Client: Which surface of the target, a glutaredoxin from a Spirochaetales bacterium, does this nanobody cover?

The target is: MFEQVEFTAVPGTKTEHDIAILALSTCGFCKRGMEFLQAQHFAYRFIYLDLIPPELKQKVKEEFKAKFQSSLSYPALVLDRQKMTIGFIKRQWEELLGISTEEIPEVLPSDGTEVD

The starting nanobody is: QVQLQESGGGLVQAGGSLRLSCAASGTISSIDQMGWYRQAPGKERELVAGITGGGNTDYADSVKSRFTISRDNAKNTVYLQMNSLKPEDTAVYYCAALIISDDDREYWGQGTQVTVSS

Structure prediction before any mutation:
């Protein structure tokens, strides 16, 4: 999947998953998503689709749609070539990646519950 | 083409509030994410708050609980309510919209100055 394009590898200590990020180089949500992965120490690979030839970008969009029955938008996180999520939504990325959310309670619920 | 027009910036004392608005106009096929970025002198542009078409939001840690992003999809407009403003919130604030079409593109507003005095 996406074998005709070259990803940039980012090292990390968490290497159990193939994490592929489809992004645009000027996209702020894409930056936040990759910063989140780095802060969590995930190894991942990314590509900026706005910086590759348009014909290759179109192939990636077609392959994404064929695999996931969804139009590509940014950032897209593709996990183990089998699951995906679109847009950087921190809790959705945490759930997909199997991360505990206990370090997010900077905006505490009124009842003080820390298990959500 | 698409234009983004910000409004609502200005000078305010610390502890005060401002409400930024950004309306998208022009030939708009599909707006995905909208958001607010800011850039202080000598610093890199950072995402302050973002909102998806479905209404999911994300905030920079430094503004969480003080700022609220909201969106009116019928008007293609995004808002940033900024409360409890601090001098470190001083920056040029930019609206951005990610529009998905046959050519995916991020559009930017011209920026609006927010200055918070102590």
């Amino acid at each position: 999947m996406f074998e005709q394009v070259e990803f940039t590898a980012v090292p990390g200590t968490k290497t159990e998953h193939d994490i592929a990020i489809l992004a645009l180089s000027t996209c702020g949500f894409c930056k936040r998503g990759m910063e989140f992965l780095q802060a969590q120490h995930f190894a991942y690979r990314f590509i900026y689709l706005d910086l590759i030839p348009p014909e290759l970008k179109q192939k990636v969009k077609e392959e994404f749609k064929a695999k996931f029955q969804s139009s590509l938008s940014y950032p897209a996180l593709v996990l183990d070539r089998q699951k995906m999520t679109i847009g950087f939504i921190k809790r959705q990325w945490e759930e997909l990646l199997g991360i505990s959310t206990e370090e997010i309670p900077e905006v505490l619920p009124s009842d003080g519950t820390e298990v959500d | 083409q698409v234009q983004l027009q910000e409004s609502g910036g200005g000078l305010v004392q610390a502890g005060g509030s401002l409400r930024l608005s950004c309306a998208a106009s022009g030939t708009i096929s599909s707006i995905d994410q909208m958001g607010w970025y800011r850039q202080a002198p000598g610093k890199e542009r950072e995402l302050v708050a973002g909102i998806t078409g479905g209404g999911n939001t994300d905030y920079a840690d430094s503004v969480k609980s003080r700022f609220t992003i909201s969106r009116d999809n019928a008007k293609n407009t995004v808002y940033l309510q900024m409360n409890s403003l601090k001098p470190e919130d001083t920056a040029v604030y930019y609206c951005a919209a990610l529009i998905i079409s046959d050519d995916d593109r991020e559009y930017w507003g011209q920026g609006t100055q927010v200055t918070v005095s102590s």

Consultant: It covers a patch of loops and helices. There the target offers hydrophobic side chains (Leu24, Phe29, Tyr74, Phe88, Ile89), a run of small residues from Thr26 to Gly28, and positive charges including Arg32, Lys57 and Lys61. Numbering is sequential along each chain, without an antibody scheme. All structures and binding effects here come from computer models, not measurements.

Client: What does Ser101Tyr do in the binder's CDR3?

Consultant: That candidate ranks lower than the start. Serine only grazes target Lys61, and the tyrosine version cannot be placed reliably. The ring may be too bulky for this loop position.

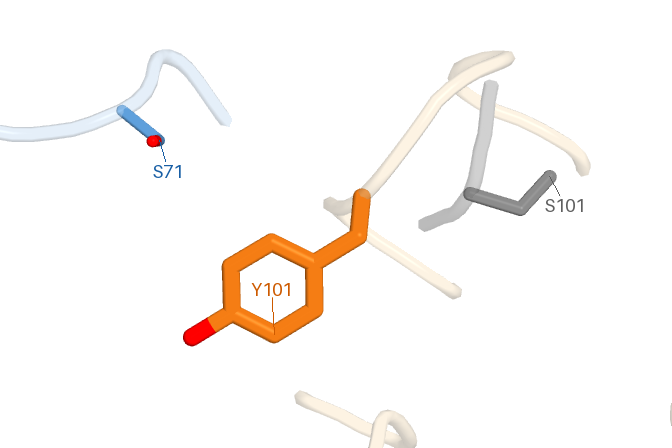
Ser101Tyr is shown near target Ser71, with the old side chain gray, the new one orange and the target blue. Only one of the repeated predictions is pictured each time, with dashes for its possible hydrogen bonds; the discussion ignores those that don't recur across predictions.

Client: And Glu106Asp, further along CDR3?

Consultant: It is predicted to bind worse. Glutamate lightly touches target Thr26, Cys27 and Gly28. Aspartate holds the same charge closer to the backbone, but its pose is uncertain, so the cause is unclear.

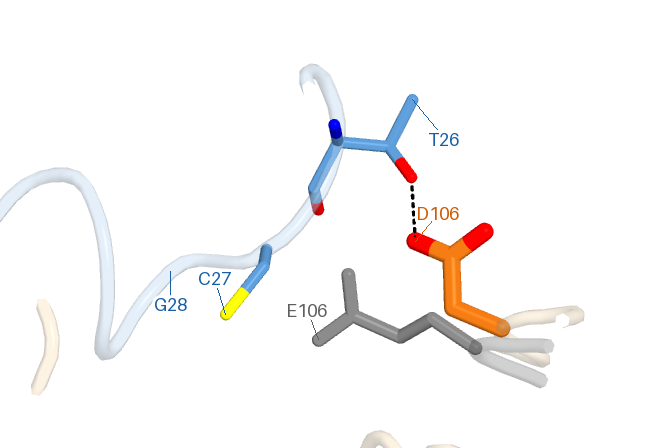
Glu106Asp is shown beside target Thr26, Cys27 and Gly28.

Client: How about Asp58Ile in CDR2?

Consultant: It ranks about the same and is not kept. Aspartate forms a salt bridge with target Arg32 and rests against Phe88, whereas isoleucine lies against Phe29 and Arg32. Nonpolar contact may make up for the lost charge pair.

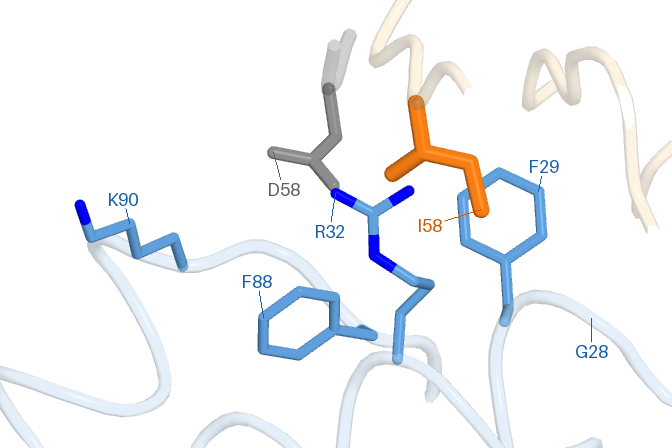
Asp58Ile appears with target residues including Phe29, Arg32 and Phe88.

Client: What happens with Leu98Tyr in CDR3?

Consultant: The candidate ranks far lower. Leucine sits against the ring of target Tyr74, and no dependable pose emerges with tyrosine. A larger, rigid side chain with a polar tip perhaps cannot fit that space.

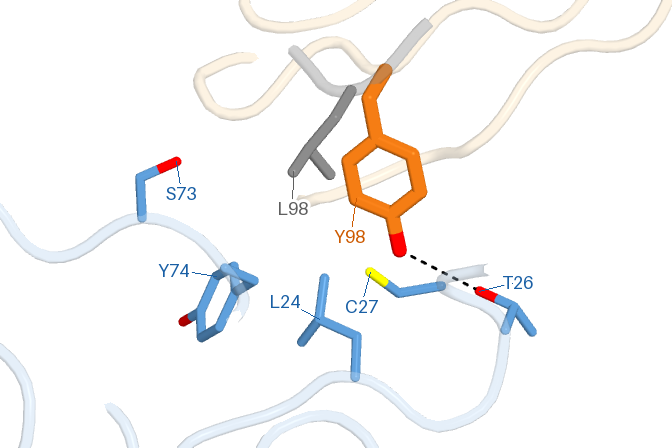
Leu98Tyr is drawn among target residues including Leu24, Thr26 and Tyr74.

Client: And Asp104His in the same loop?

Consultant: Predicted binding is far worse. Aspartate bridges to both target Lys57 and Lys61, hydrogen-bonds to Tyr74, and nestles against Leu24 and Tyr74. The histidine version has no reliable placement. Being larger and mostly neutral, it probably cannot reproduce that network.

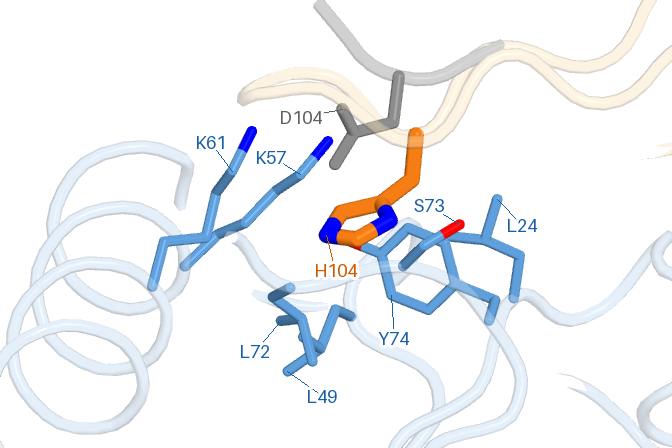
Asp104His is laid onto the earlier pose, near target Leu24, Lys57, Lys61 and Tyr74.

Client: What about Asp32Ile in CDR1?

Consultant: It ranks lower. The binder's aspartate hydrogen-bonds to target Ser73, which an isoleucine side chain cannot do. The new pose is uncertain, though, and the cost could equally come from putting a greasy group in a polar spot.

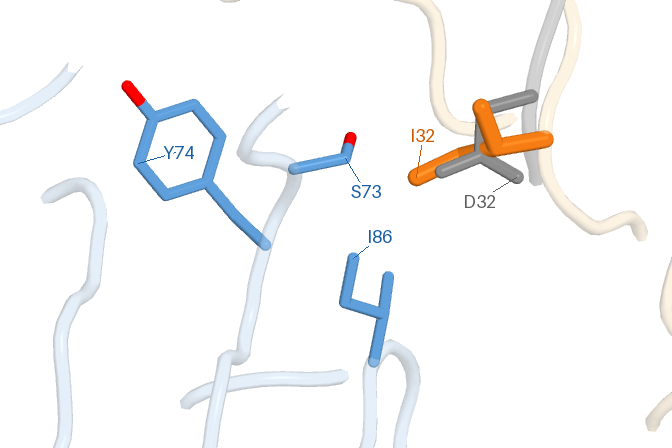
Asp32Ile is shown with target Ser73, Tyr74 and Ile86.

Client: Next door, how does Gln33Asn fare?

Consultant: Its rank is essentially unchanged, so the start remains the best design so far. Both amides lean on target Phe29 and hydrogen-bond to the Tyr74 backbone, which suggests the shorter one can do the same job. Elsewhere, binder Asp58 loses contact with target Phe88.

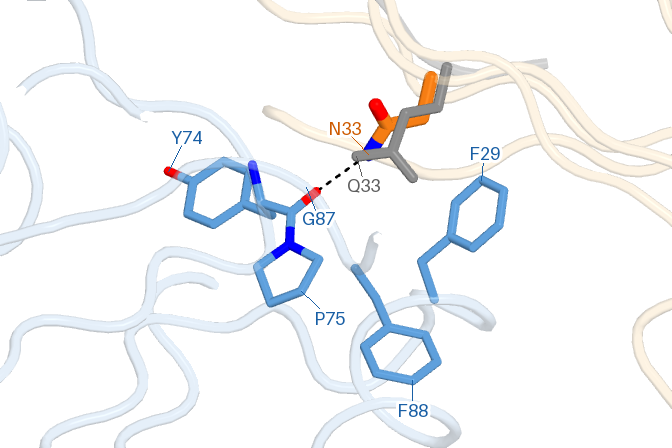
Gln33Asn appears with target residues including Phe29 and Tyr74.

Client: What does Glu106Thr do in CDR3?

Consultant: It ranks higher and becomes the best design so far. Where glutamate merely brushed the surface, threonine fits against target Thr26 and hydrogen-bonds to it. A small, neutral hydroxyl side chain seems to suit this spot better than either acid.

Other contacts shift too. Binder Leu47 replaces Tyr59 in making a backbone hydrogen bond to target Arg32, and binder Asp58 moves from target Phe88 onto Phe29 and Arg32.

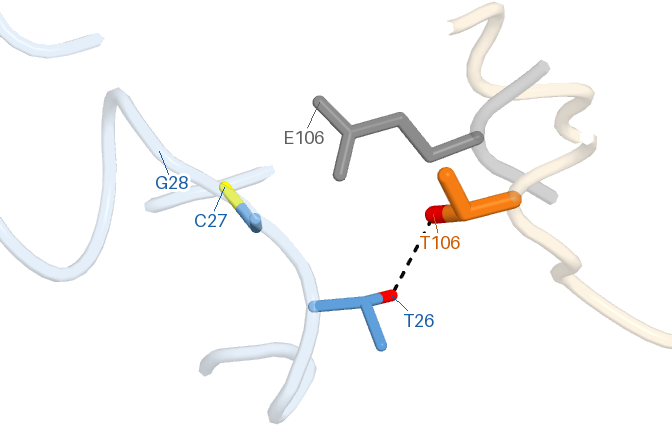
Glu106Thr is drawn beside target Thr26, Cys27 and Gly28.

Client: With Thr106 carried forward, what about Thr52Ile in CDR2?

Consultant: Predicted binding stays level, and the mutation is dropped. Threonine already touches target Phe29. Isoleucine keeps that contact and also reaches Ile89, but the added hydrophobic contact brings no evident benefit.

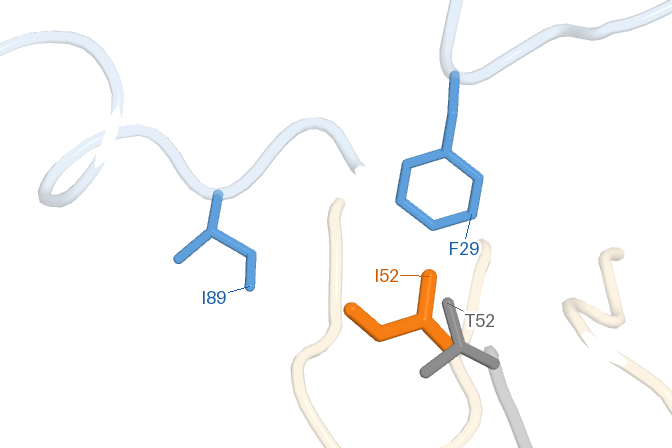
Thr52Ile is shown with target Phe29 and Ile89.

Client: And Thr57Val, also in CDR2?

Consultant: It ranks much the same and is not kept. Threonine only skims target Phe29, and the similarly shaped valine makes no lasting contact. The interface apparently has little use for this hydroxyl.

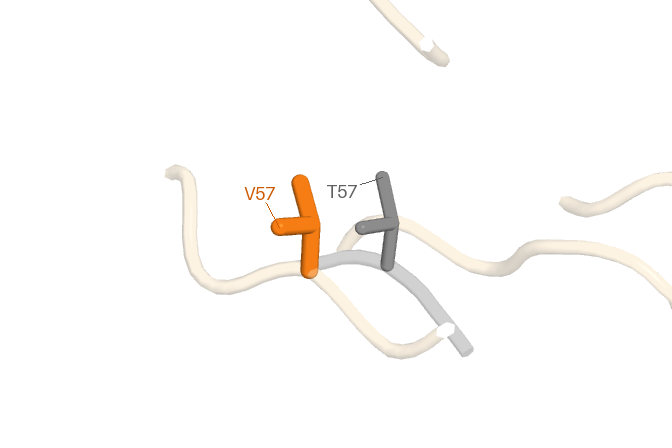
Thr57Val is shown with no target residue near enough to draw.

Client: How does Gly54Asn do in that loop?

Consultant: There is no real change in rank, so glycine stays. Neither residue holds a contact with the target. Nearby, binder Asn56 gains a hydrogen bond to the backbone of target Phe88, without a noticeable payoff.

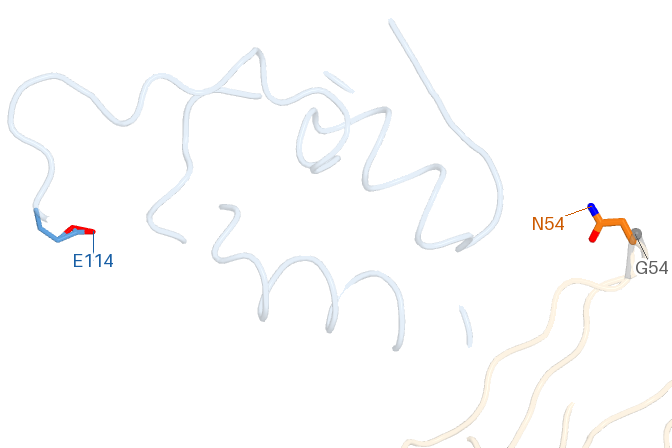
Gly54Asn appears with target Glu114.

Client: What about Asp103Asn in CDR3?

Consultant: This candidate is predicted to bind better and is now the best design so far. The salt bridge to target Lys57 gives way to hydrogen bonds with that lysine from both the asparagine's side chain and its backbone. Binder Asp104 already pairs with Lys57, so a neutral partner may serve better than another acid beside it. The gain comes even though binder Asp32 loses its bond to target Ser73 and binder Tyr37 stops pressing on target Gly28.

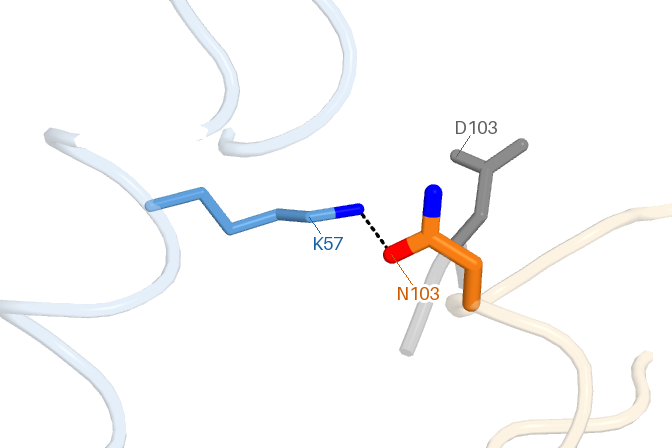
Asp103Asn is drawn next to target Lys57.

Client: Building on Asn103 and Thr106, what does Ile51Asp do in CDR2?

Consultant: It ranks about level and is set aside. Either residue scarcely reaches target Phe29, which may be why the charge is tolerated. Binder Tyr37 settles back against target Gly28 but loses a hydrogen bond to the Thr26 backbone.

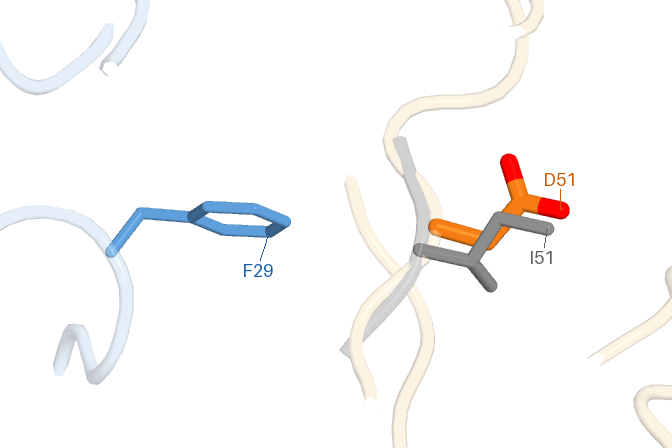
Ile51Asp is shown with target Phe29.

Client: And Asp104Asn in CDR3?

Consultant: That one ranks far lower. Asparagine is nearly the same shape as aspartate, but cannot form the salt bridges to target Lys57 and Lys61. Its pose is unresolved, yet so large a loss from so small a change points to the negative charge.

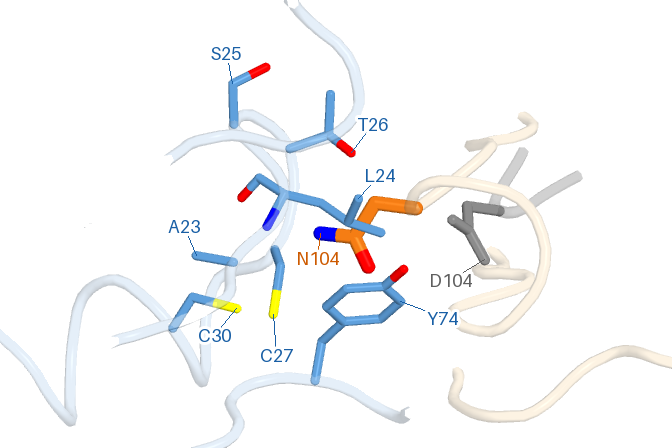
Asp104Asn is overlaid on the earlier pose, with target residues including Leu24, Thr26 and Tyr74.

Client: How does Ile51Leu fare in CDR2?

Consultant: It ranks higher, making it the best design so far. Leucine, like isoleucine, hardly meets target Phe29, while binder Tyr37 regains its packing against target Gly28. The aspartate candidate restored that too without improving, so it is not a sufficient explanation. Leucine might subtly adjust the nanobody's own packing.

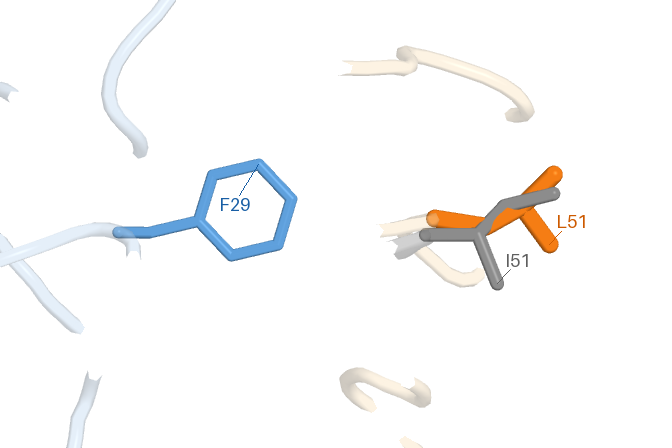
Ile51Leu is shown with target Phe29.

Client: With Leu51 added, what about Asp104Thr in CDR3?

Consultant: It is predicted to bind far worse, and no trustworthy pose is found. Threonine is uncharged and branches close to the backbone. It presumably cannot hold target Lys57 and Lys61 while fitting against Leu24 and Tyr74, as aspartate does.

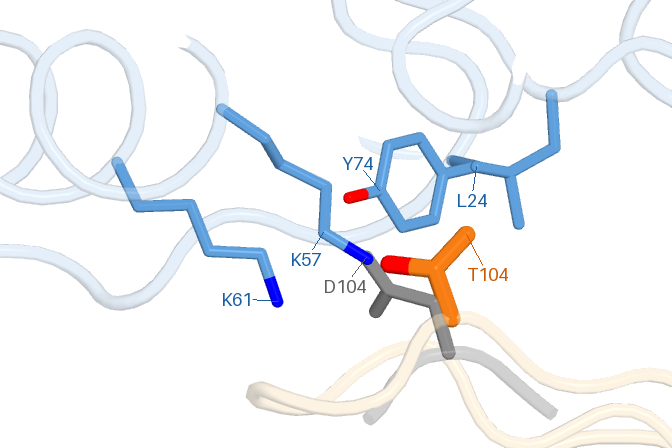
Asp104Thr is laid onto the earlier pose, among target Leu24, Lys57, Lys61 and Tyr74.

Client: And its neighbour, Arg105Lys?

Consultant: The rank holds steady, and arginine stays. Neither side chain engages the target consistently, and both are positive, so the interface probably sees little difference.

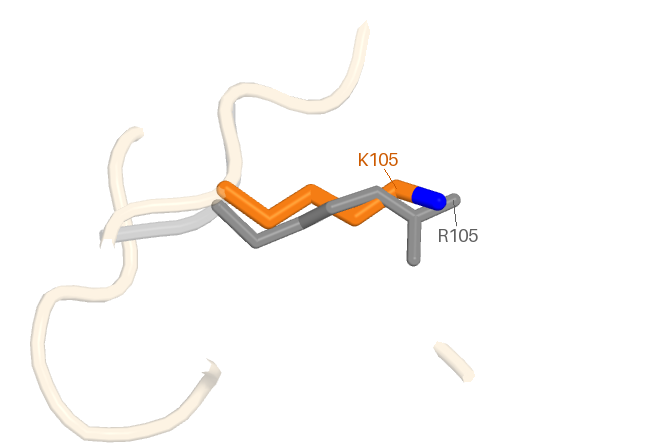
Arg105Lys appears with no target residue close enough to draw.

Client: What does Thr106Leu do?

Consultant: The candidate ranks far lower. Leucine still touches target Thr26, but threonine's hydrogen bond to it is gone. Taken with the two acids, this suggests the position needs a compact, neutral hydrogen-bonding group.

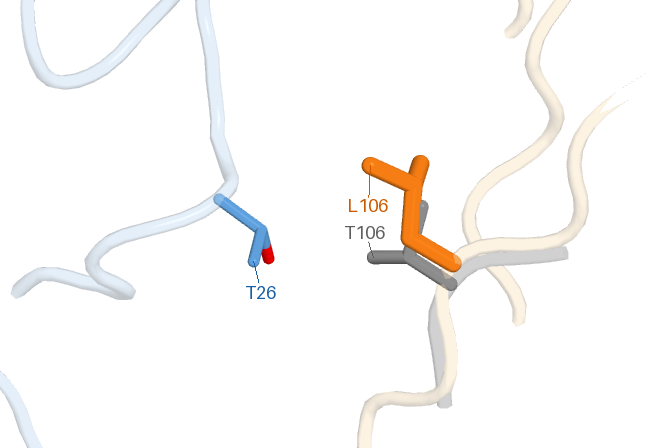
Thr106Leu is drawn beside target Thr26.

Client: How about Gln33Leu in CDR1?

Consultant: Predicted binding is far worse. Leucine keeps the contact with target Phe29 but cannot hydrogen-bond to the Tyr74 backbone. Asparagine kept that bond and held its rank, so the amide likely matters. Binder Leu47 also loses its packing and backbone bond with target Arg32, and a new salt bridge from binder Asp61 to that arginine does not compensate.

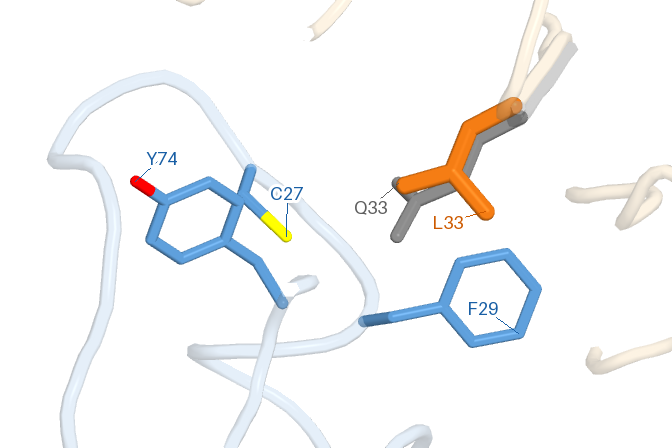
Gln33Leu is shown with target Cys27, Phe29 and Tyr74.

Client: Which design comes out best overall?

Consultant: The one carrying Ile51Leu, Asp103Asn and Glu106Thr. It ranks far higher than the start, with moderate confidence in its modelled interface.

Its sequence is: QVQLQESGGGLVQAGGSLRLSCAASGTISSIDQMGWYRQAPGKERELVAGLTGGGNTDYADSVKSRFTISRDNAKNTVYLQMNSLKPEDTAVYYCAALIISDNDRTYWGQGTQVTVSS

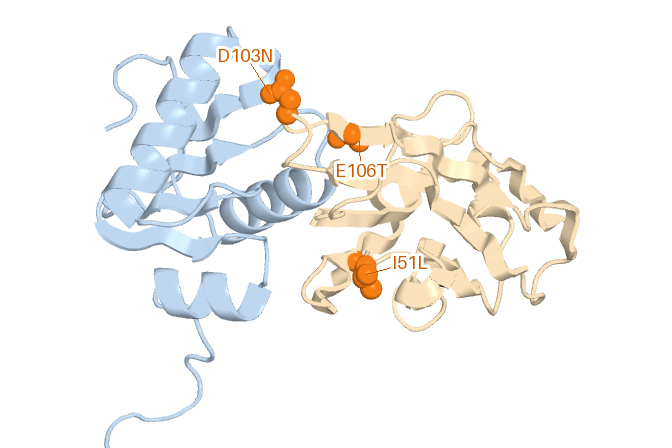
The whole final complex shows the target in pale blue, the binder in pale orange and the mutated side chains as orange spheres.

Client: So what does this target want from a binder?

Consultant: The predictions favor a negative charge at binder position 104, where aspartate joins target Lys57, Lys61 and Tyr74. Around it they prefer neutral hydrogen-bonding residues to acids: Asn103 for target Lys57 and Thr106 for target Thr26. They also favor an amide at binder position 33 to meet the target's Tyr74 backbone, and leucine over tyrosine at 98, which ends up against target Leu24. Leucine is preferred at binder position 51, for unclear reasons.

The binder's framework and CDR2 complete the modelled interface. Tyr37 meets target Gly28, Glu44 pairs with target Lys31, Leu47 and Asp58 hold target Arg32, and Asn56 reaches target Phe88 and Ile89.

In the binder, the predictions argue against removing the charge at 104, putting hydrophobic side chains at 32, 33 or 106, and placing tyrosine at 98 or 101. More hydrophobic contact at 52 or 58 is tolerated but brings no predicted gain.